Mutating an antibody Fv against a DUF4258 domain-containing protein

The target is a DUF4258 domain-containing protein from a Methanosarcinales archaeon.

Target sequence, whose residues appear without a chain label: MKNPHIKGMESDVIVTLKDPDFIRQSRIDMNVYLFYREIEYNNKNYHMCVVTSKIKRFIITAYITDRIKEGVQIWKK

Starting VH and VL, each numbered sequentially: VH: QVQLVQSGAEVKKPGSSVKVSCKASGGTLNNYIVSWVRQAPGQGLEWMGGIIFILGKANYAQKFQGRVTITADESTSTAYMELSSLRSEDTAVYYCARNDDGGNGLAFAYWGRGTLVTVSS VL: DIQMTQSPSTLSASVGDRVTITCRASEGIDSYLAWYQQKPGKAPKLLIYKASTLQSGVPSRFSGSRSGTEFTLTISSLQPDDFATYYCQQNIEVPWTFGGGTKVEIK

Modelled complex:
Amino acid sequence: MKNPHIKGMESDVIVTLKDPDFIRQSRIDMNVYLFYREIEYNNKNYHMCVVTSKIKRFIITAYITDRIKEGVQIWKK
Amino acid sequence: QVQLVQSGAEVKKPGSSVKVSCKASGGTLNNYIVSWVRQAPGQGLEWMGGIIFILGKANYAQKFQGRVTITADESTSTAYMELSSLRSEDTAVYYCARNDDGGNGLAFAYWGRGTLVTVSS
Amino acid sequence: DIQMTQSPSTLSASVGDRVTITCRASEGIDSYLAWYQQKPGKAPKLLIYKASTLQSGVPSRFSGSRSGTEFTLTISSLQPDDFATYYCQQNIEVPWTFGGGTKVEIK
Repeated sequence: MKNPHIKGMESDVIVTLKDPDFIRQSRIDMNVYLFYREIEYNNKNYHMCVVTSKIKRFIITAYITDRIKEGVQIWKK
Repeated sequence: QVQLVQSGAEVKKPGSSVKVSCKASGGTLNNYIVSWVRQAPGQGLEWMGGIIFILGKANYAQKFQGRVTITADESTSTAYMELSSLRSEDTAVYYCARNDDGGNGLAFAYWGRGTLVTVSS
Repeated sequence: DIQMTQSPSTLSASVGDRVTITCRASEGIDSYLAWYQQKPGKAPKLLIYKASTLQSGVPSRFSGSRSGTEFTLTISSLQPDDFATYYCQQNIEVPWTFGGGTKVEIK
């Protein structure tokens, strides 16, 4: 985890990886999967996005967003 | 260059199930999505579903939801498609296909030769 | 789900003709559109990906273009080897869907 703004949300990151709402493949880097899950933060609805390397199978970064990055949707719940 | 090797033709009775395999040779499925596409005689191409191979996560076209299961075996580099409760209209050639790693928008660059499944009484 | 409407369903053309096949997406798919060629008894073959990029080994007489949600496959000078059925497919989101196909008949 390199983003200090998600400190204290490590369980949300894990849940997003295990039970995502949808998965997109990055347009910029074909070796990157974007795991998205709806999350409530400060009484508002956002998404947790967990960015992973499919080749090295590790988390690159994670963040909360109100925008879903464009990408190819390769899986949905 | 990868080749997708599919299991052989099958003749099935209505009500039974079929499981078709798709094995990567000269390459891998690990970083790719494997799709299953069928084609009934004289008909067009129909996407049945696909699997993110390394994650084991599959999606299915609504028409096949509940009858199709797509799975992945990383140890043998093999994907499987199982279709249950077979009917005569399931007679078709079943293809597996894989995307390329060249930034291609997930187009199906590699195809198996197809597996004919004939459903007849 | 994104529907792909492909036209015409059948066309007849002579060797040397310019052939145009059209595919329309029911919603925005950016350039995530592929074209496949299929000959009888054979698996489909990828011709074009990302709407306009030619797959390696495909003759340069094939080209693809996009205008909004309309996509076109063009064969600049039809050859005897181009007798086949052509399919478009959107690849922007699951379920990935094909057009109905265009059978190109050569005299």

All structures and outcomes here are predictions from a structural model, unverified by experiment.

The first design is VH I54->T + VH N59->Q + VL D30->N + VL Y32->H. Originally, VH I54 touches target R57, VH N59 meets W75 and the K76 backbone, VL D30 pairs with R27, and VL Y32 lies against R27 and V72. The model suggests that affinity stays about where it was, so the start remains the running best. VH Q59 keeps the backbone hydrogen bond, while both R27 contacts disappear, suggesting that they are dispensable.

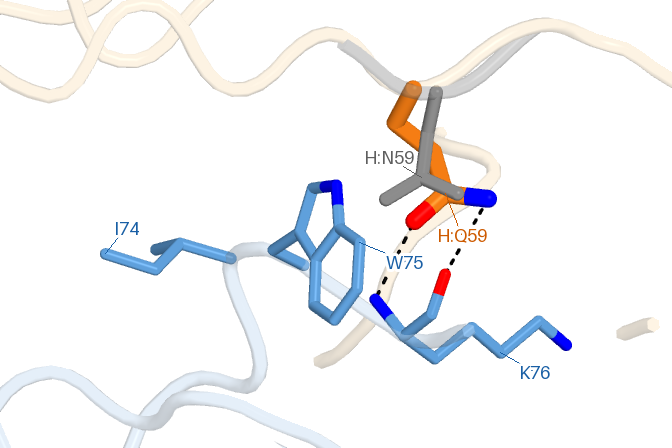
VH N59->Q beside target I74, W75 and K76, with the old side chain gray, the new orange and the target blue. Only one of the repeated predictions is pictured each time, with dashes for its possible hydrogen bonds; a bond that most other predictions lack is treated as absent in the text.

Next comes VH N31->Q + VH I52->K + VH I54->W + VL Y32->Q. VH N31 bonds through its backbone to K54, and VH I52 nestles against Y33, I74 and W75. Predicted affinity worsens. VH W54 reaches Y33, K54 and I74, but VH K52 and VH L55 both lose Y33. A charge in this hydrophobic patch is a plausible cost.

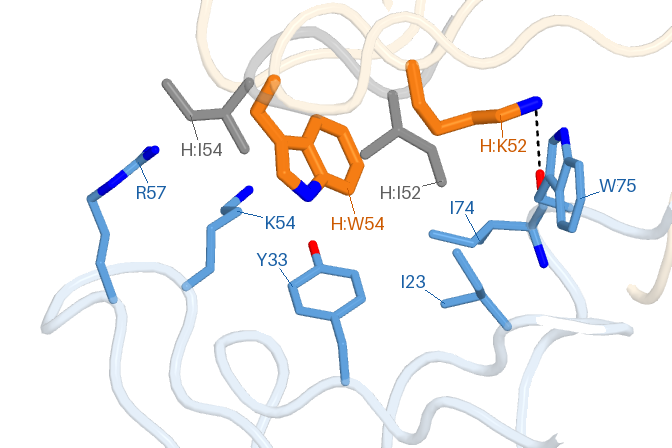
VH I52->K + VH I54->W near target Y33, K54, I74 and W75.

In VH I54->V + VH G103->R + VL D30->S + VL V94->S, the glycine originally grazes M30, while VL V94 bonds backbone to backbone with Q73 and covers I74 and W75. This design is predicted to underperform the running best. Serine at VL 94 keeps the bond but loses the hydrophobic packing, which may matter more than the accompanying loss of R27 contacts.

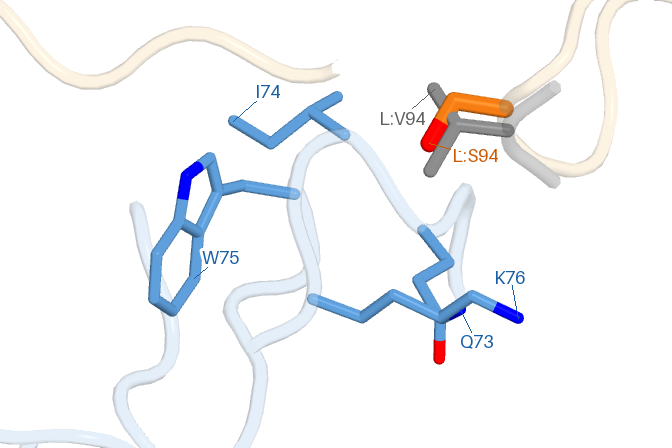
VL V94->S beside target Q73, I74 and W75.

VH N31->V + VH L106->M + VL I92->T + VL E93->R alters a leucine resting on V72, an isoleucine backbone-bonded to Q73 and a glutamate skimming Q73. With these mutations, engagement will likely be impaired. VH M106 reaches further, to Q25 and I74, but VH V31 loses the bond to K54 and the R27 contacts go. Added positive charge may also suit this basic surface poorly.

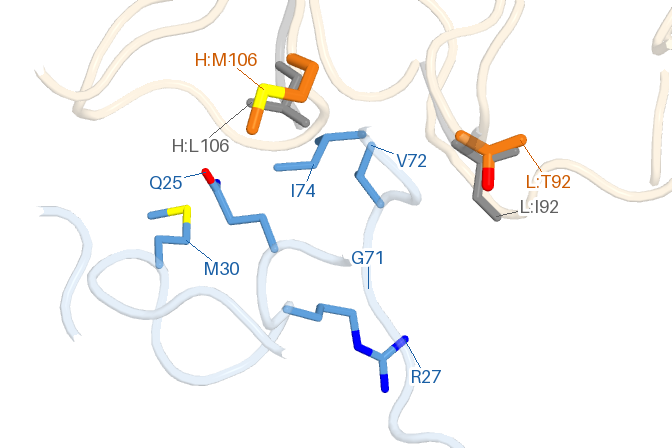
VH L106->M + VL I92->T near target Q25, V72 and I74.

VH I52->Y + VL D30->Y + VL V94->L + VL P95->I changes both residues flanking I74 and W75, the partner of R27, and a proline just reaching K76. The model suggests far lower affinity. It cannot place the binder reliably, so the new contacts are unknown. Crowding or a reshaped CDR-L3 could be responsible.

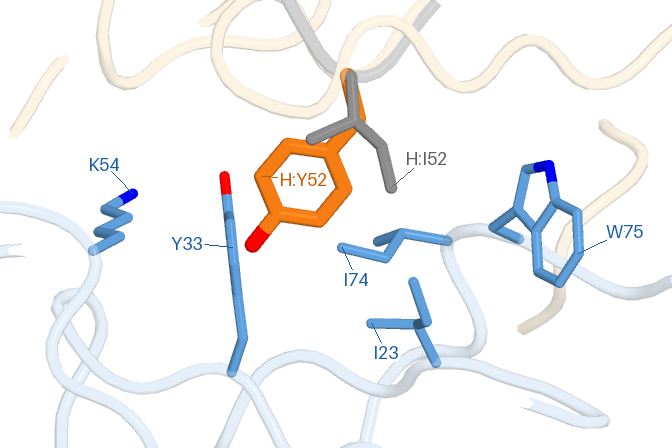
VH I52->Y, laid onto the earlier design's pose, near target Y33, I74 and W75.

In VH K57->N + VH G103->S + VL N91->P + VL P95->Q, the lysine initially stretches across P20, I23 and W75; the others make glancing contacts. Computed affinity falls. The shorter VH N57 misses P20, and moving a proline within CDR-L3 may strain that loop.

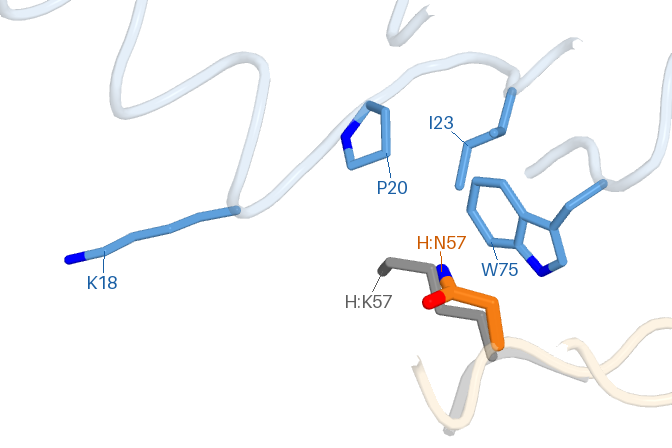
VH K57->N beside target P20, I23 and W75.

VH I54->F + VL Q55->H replaces an isoleucine touching only R57 and a glutamine away from the interface. The design is predicted to outperform the running best and takes its place. VH F54 spans Y33, K54 and R57, where a ring can meet both an aromatic neighbor and long basic side chains. VL H55 makes no lasting contact, so phenylalanine is the likelier cause.

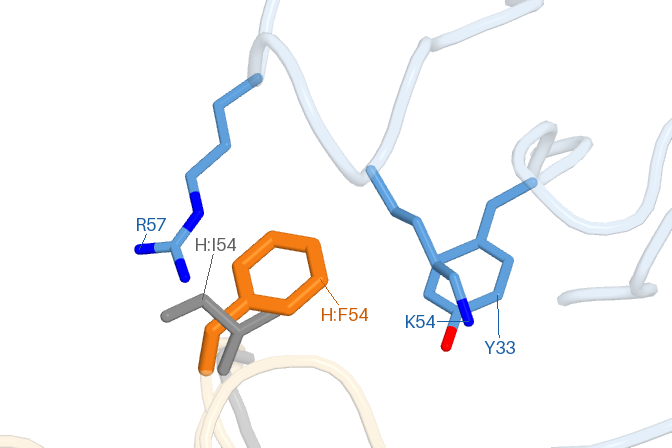
VH I54->F among target Y33, K54 and R57.

VH I52->E + VH N59->T + VH L106->S + VL I92->M involves residues touching the Y33 patch, W75, Q25 and V72, and Q73, respectively. Engagement is expected to weaken. VH E52 bonds to Y33 and pairs with K54 but abandons I74 and W75, VH S106 hardly reaches V72, and VL V94 loses its Q73 bond. New salt bridges apparently cannot repay these losses.

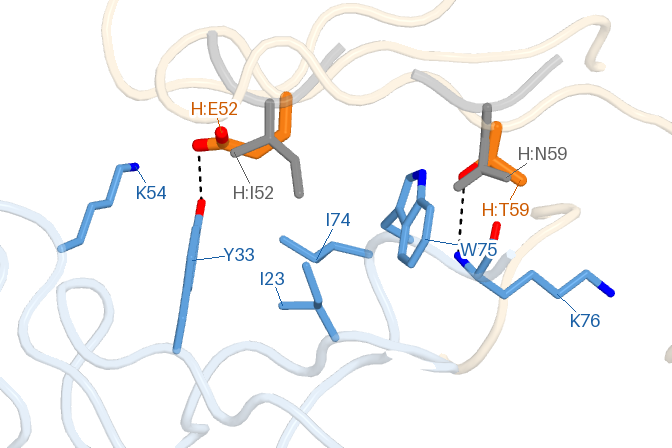
VH I52->E + VH N59->T near target Y33, K54, I74, W75 and K76.

Before VH N31->Q + VH N59->Y + VH D101->E + VL N91->V, VH N31 contacts K54, I55 and R57, while the last two residues brush K54 and V72. The model leaves affinity roughly unchanged, and the running best stands. VH Q31 retains K54 and I55, and VH Y59 leans on K76 without a hydrogen bond. Both positions seem to allow some variation.

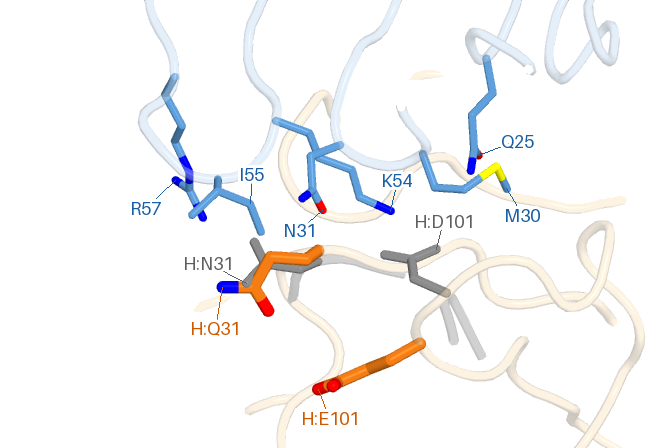
VH N31->Q + VH D101->E near target K54, I55 and R57.

VL D30->L + VL Y32->S + VL I92->P + VL E93->K changes residues facing R27, V72 and Q73. Predicted affinity worsens greatly. VL S32 trades V72 for a bond to R27, and the salt bridge goes, though VL P92 still bonds to Q73. Removing two acids and adding a lysine may be costly near basic residues, as may constraining the loop.

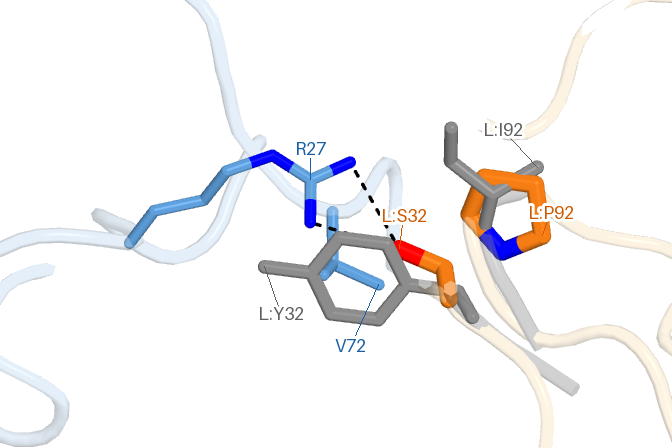
VL I92->P + VL Y32->S near target R27 and V72.

VH A58->E + VH N59->D + VL I92->N + VL V94->I alters residues that hydrogen-bond to Q73, W75 and K76. The design is predicted to trail the running best. The VH bonds survive, but both VL backbone bonds to Q73 vanish, along with packing against W75. Even valine to isoleucine may disturb this close fit.

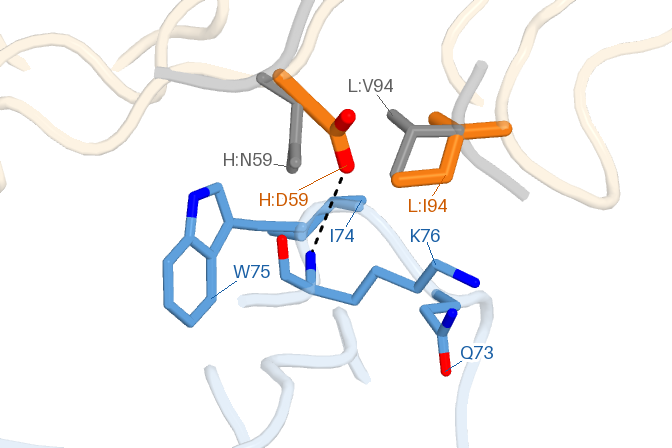
VL V94->I + VH N59->D along target Q73 to K76.

In VH F54->V + VH L55->F + VH L106->Y + VL I92->R, VH L55 starts against Y33 and F35, next to the ring at VH 54. Engagement will likely suffer. The new aromatics gain no partners, VH V54 retains only R57, and VL R92 bonds to G71 but approaches the like charge of R24. Lost packing and repulsion could both contribute.

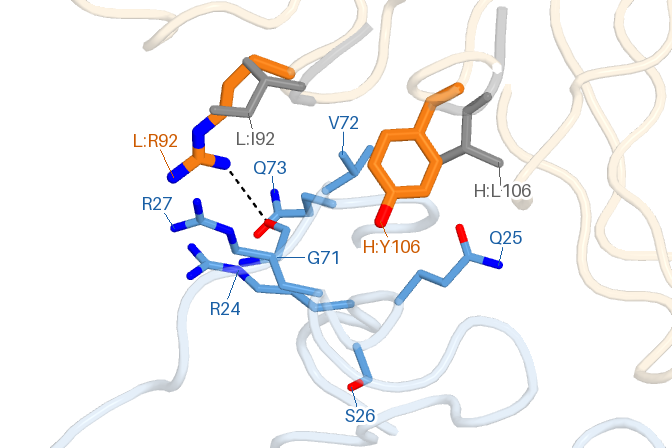
VH L106->Y + VL I92->R near target R24, Q25, G71 and V72.

VH N59->S + VL I92->K + VL V94->P + VL P95->T again changes residues lining Q73 to K76. The model suggests much lower affinity. VL P94, which has no backbone NH to donate, loses the Q73 bond and W75, while VH S59 loses the K76 bond. The grip on this strand probably loosens at both ends.

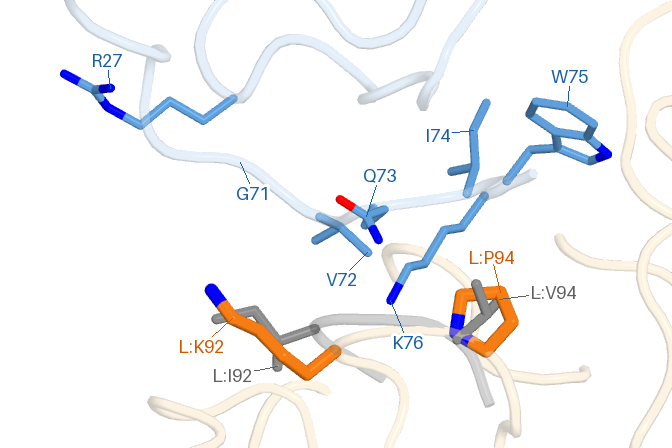
VL V94->P + VL I92->K along target Q73, I74 and W75.

In VH K57->M + VH N99->L + VH G103->P + VL W96->S, the lysine covers P20, I23 and W75, the tryptophan touches I74, and the others lack stable contacts. Computed affinity improves, making this the running best. VH M57 keeps the same partners without a charge, which plausibly suits them. VL S96 releases I74, and VH D101 gains a bond to Q25, perhaps through a reshaped CDR-H3.

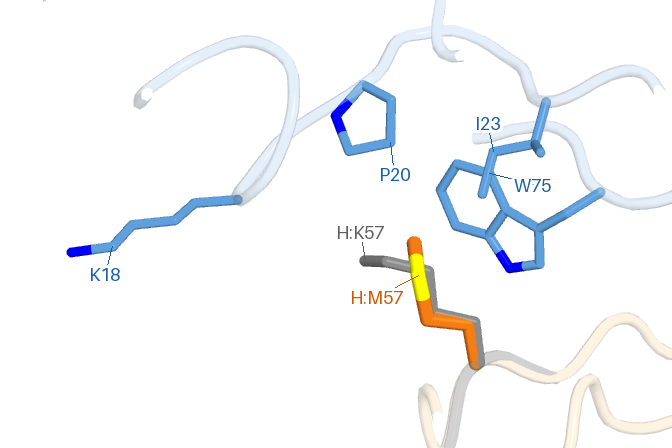
VH K57->M against target P20, I23 and W75.

VH F54->H + VL Y32->K replaces the rings contacting Y33, K54 and R57, and V72, respectively. The design is predicted to fall behind the running best. Both keep their partners, so contacts alone do not explain the decline; greater polarity may.

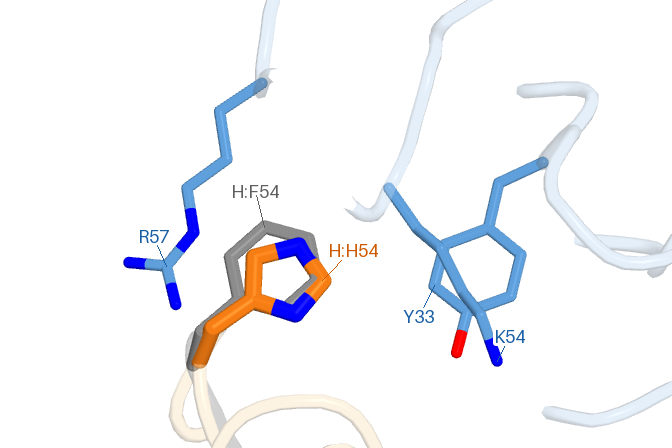
VH F54->H among target Y33, K54 and R57.

VH A58->P + VH N59->Y + VH G102->A + VL Y32->N changes residues meeting W75, K76, M30 (faintly) and V72. Engagement is expected to be impaired. VH P58 keeps its bond, but VL N32 only skims V72. Since VH N59->Y appeared in an earlier tie, the other mutations are likelier causes.

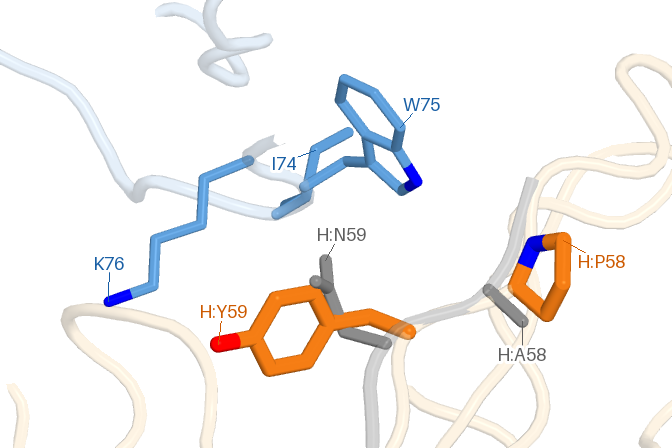
VH N59->Y + VH A58->P beside target W75 and K76.

In VH N30->G + VH G102->Y + VH A107->P + VL E93->V, the original residues brush R57, M30, nothing and Q73, respectively. The model suggests higher affinity, and this becomes the running best. VH G30 bonds through its backbone to R57, VL V93 settles against Q73, and VH D101 and VH L106 gain M30 and Q25. Proline may steady CDR-H3, though no mutation is tested alone.

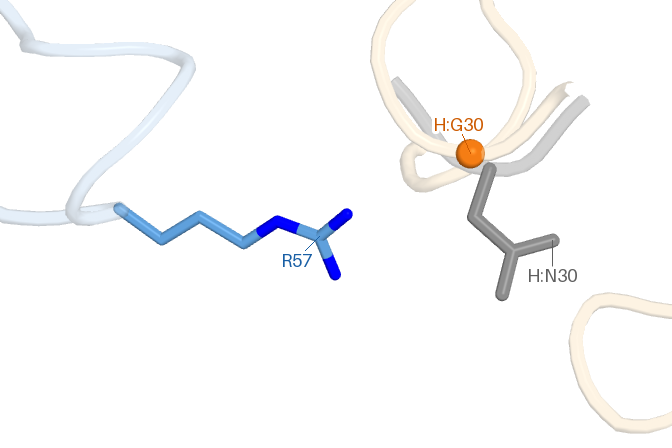
VH N30->G beside target R57.

This design is the overall best, predicted to bind far better than the start, with a confidently modelled interface: VH: QVQLVQSGAEVKKPGSSVKVSCKASGGTLGNYIVSWVRQAPGQGLEWMGGIIFFLGMANYAQKFQGRVTITADESTSTAYMELSSLRSEDTAVYYCARLDDYPNGLPFAYWGRGTLVTVSS VL: DIQMTQSPSTLSASVGDRVTITCRASEGIDSYLAWYQQKPGKAPKLLIYKASTLHSGVPSRFSGSRSGTEFTLTISSLQPDDFATYYCQQNIVVPSTFGGGTKVEIK

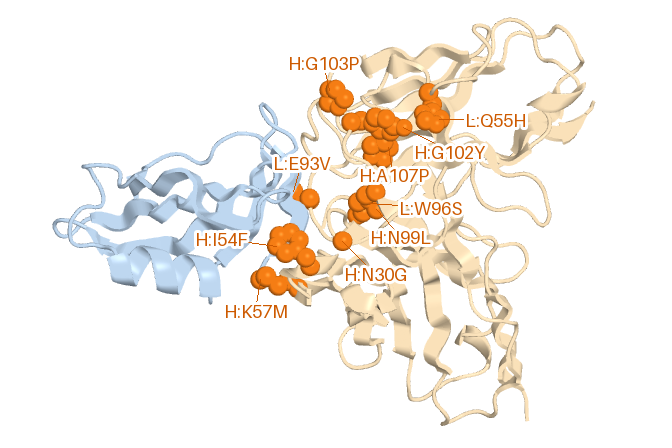
The final complex, with the target pale blue, the binder pale orange and mutated side chains as orange spheres.

The predictions favor hydrophobic cover around target I74 and W75, with isoleucine at VH 33 and 52 and valine at VL 94. Around this core they favor phenylalanine at VH 54 for Y33, K54 and R57, leucine at VH 55 for Y33 and F35, and methionine at VH 57 for P20, I23 and W75. VH L106 and VL Y32 cover V72.

They also favor keeping the backbone bonds from VL 92 and 94 to Q73 and from VH 58 to W75, with VH G30, VH N31 and the acidic VH D101 and VH E74 meeting K54 and R57. The R27 salt bridge and VL W96 appear expendable. The changes to avoid, inferred from combined mutations, are charge or extra bulk at VH 52, replacement of VL V94, especially by proline, and added positive charge on the VL loops.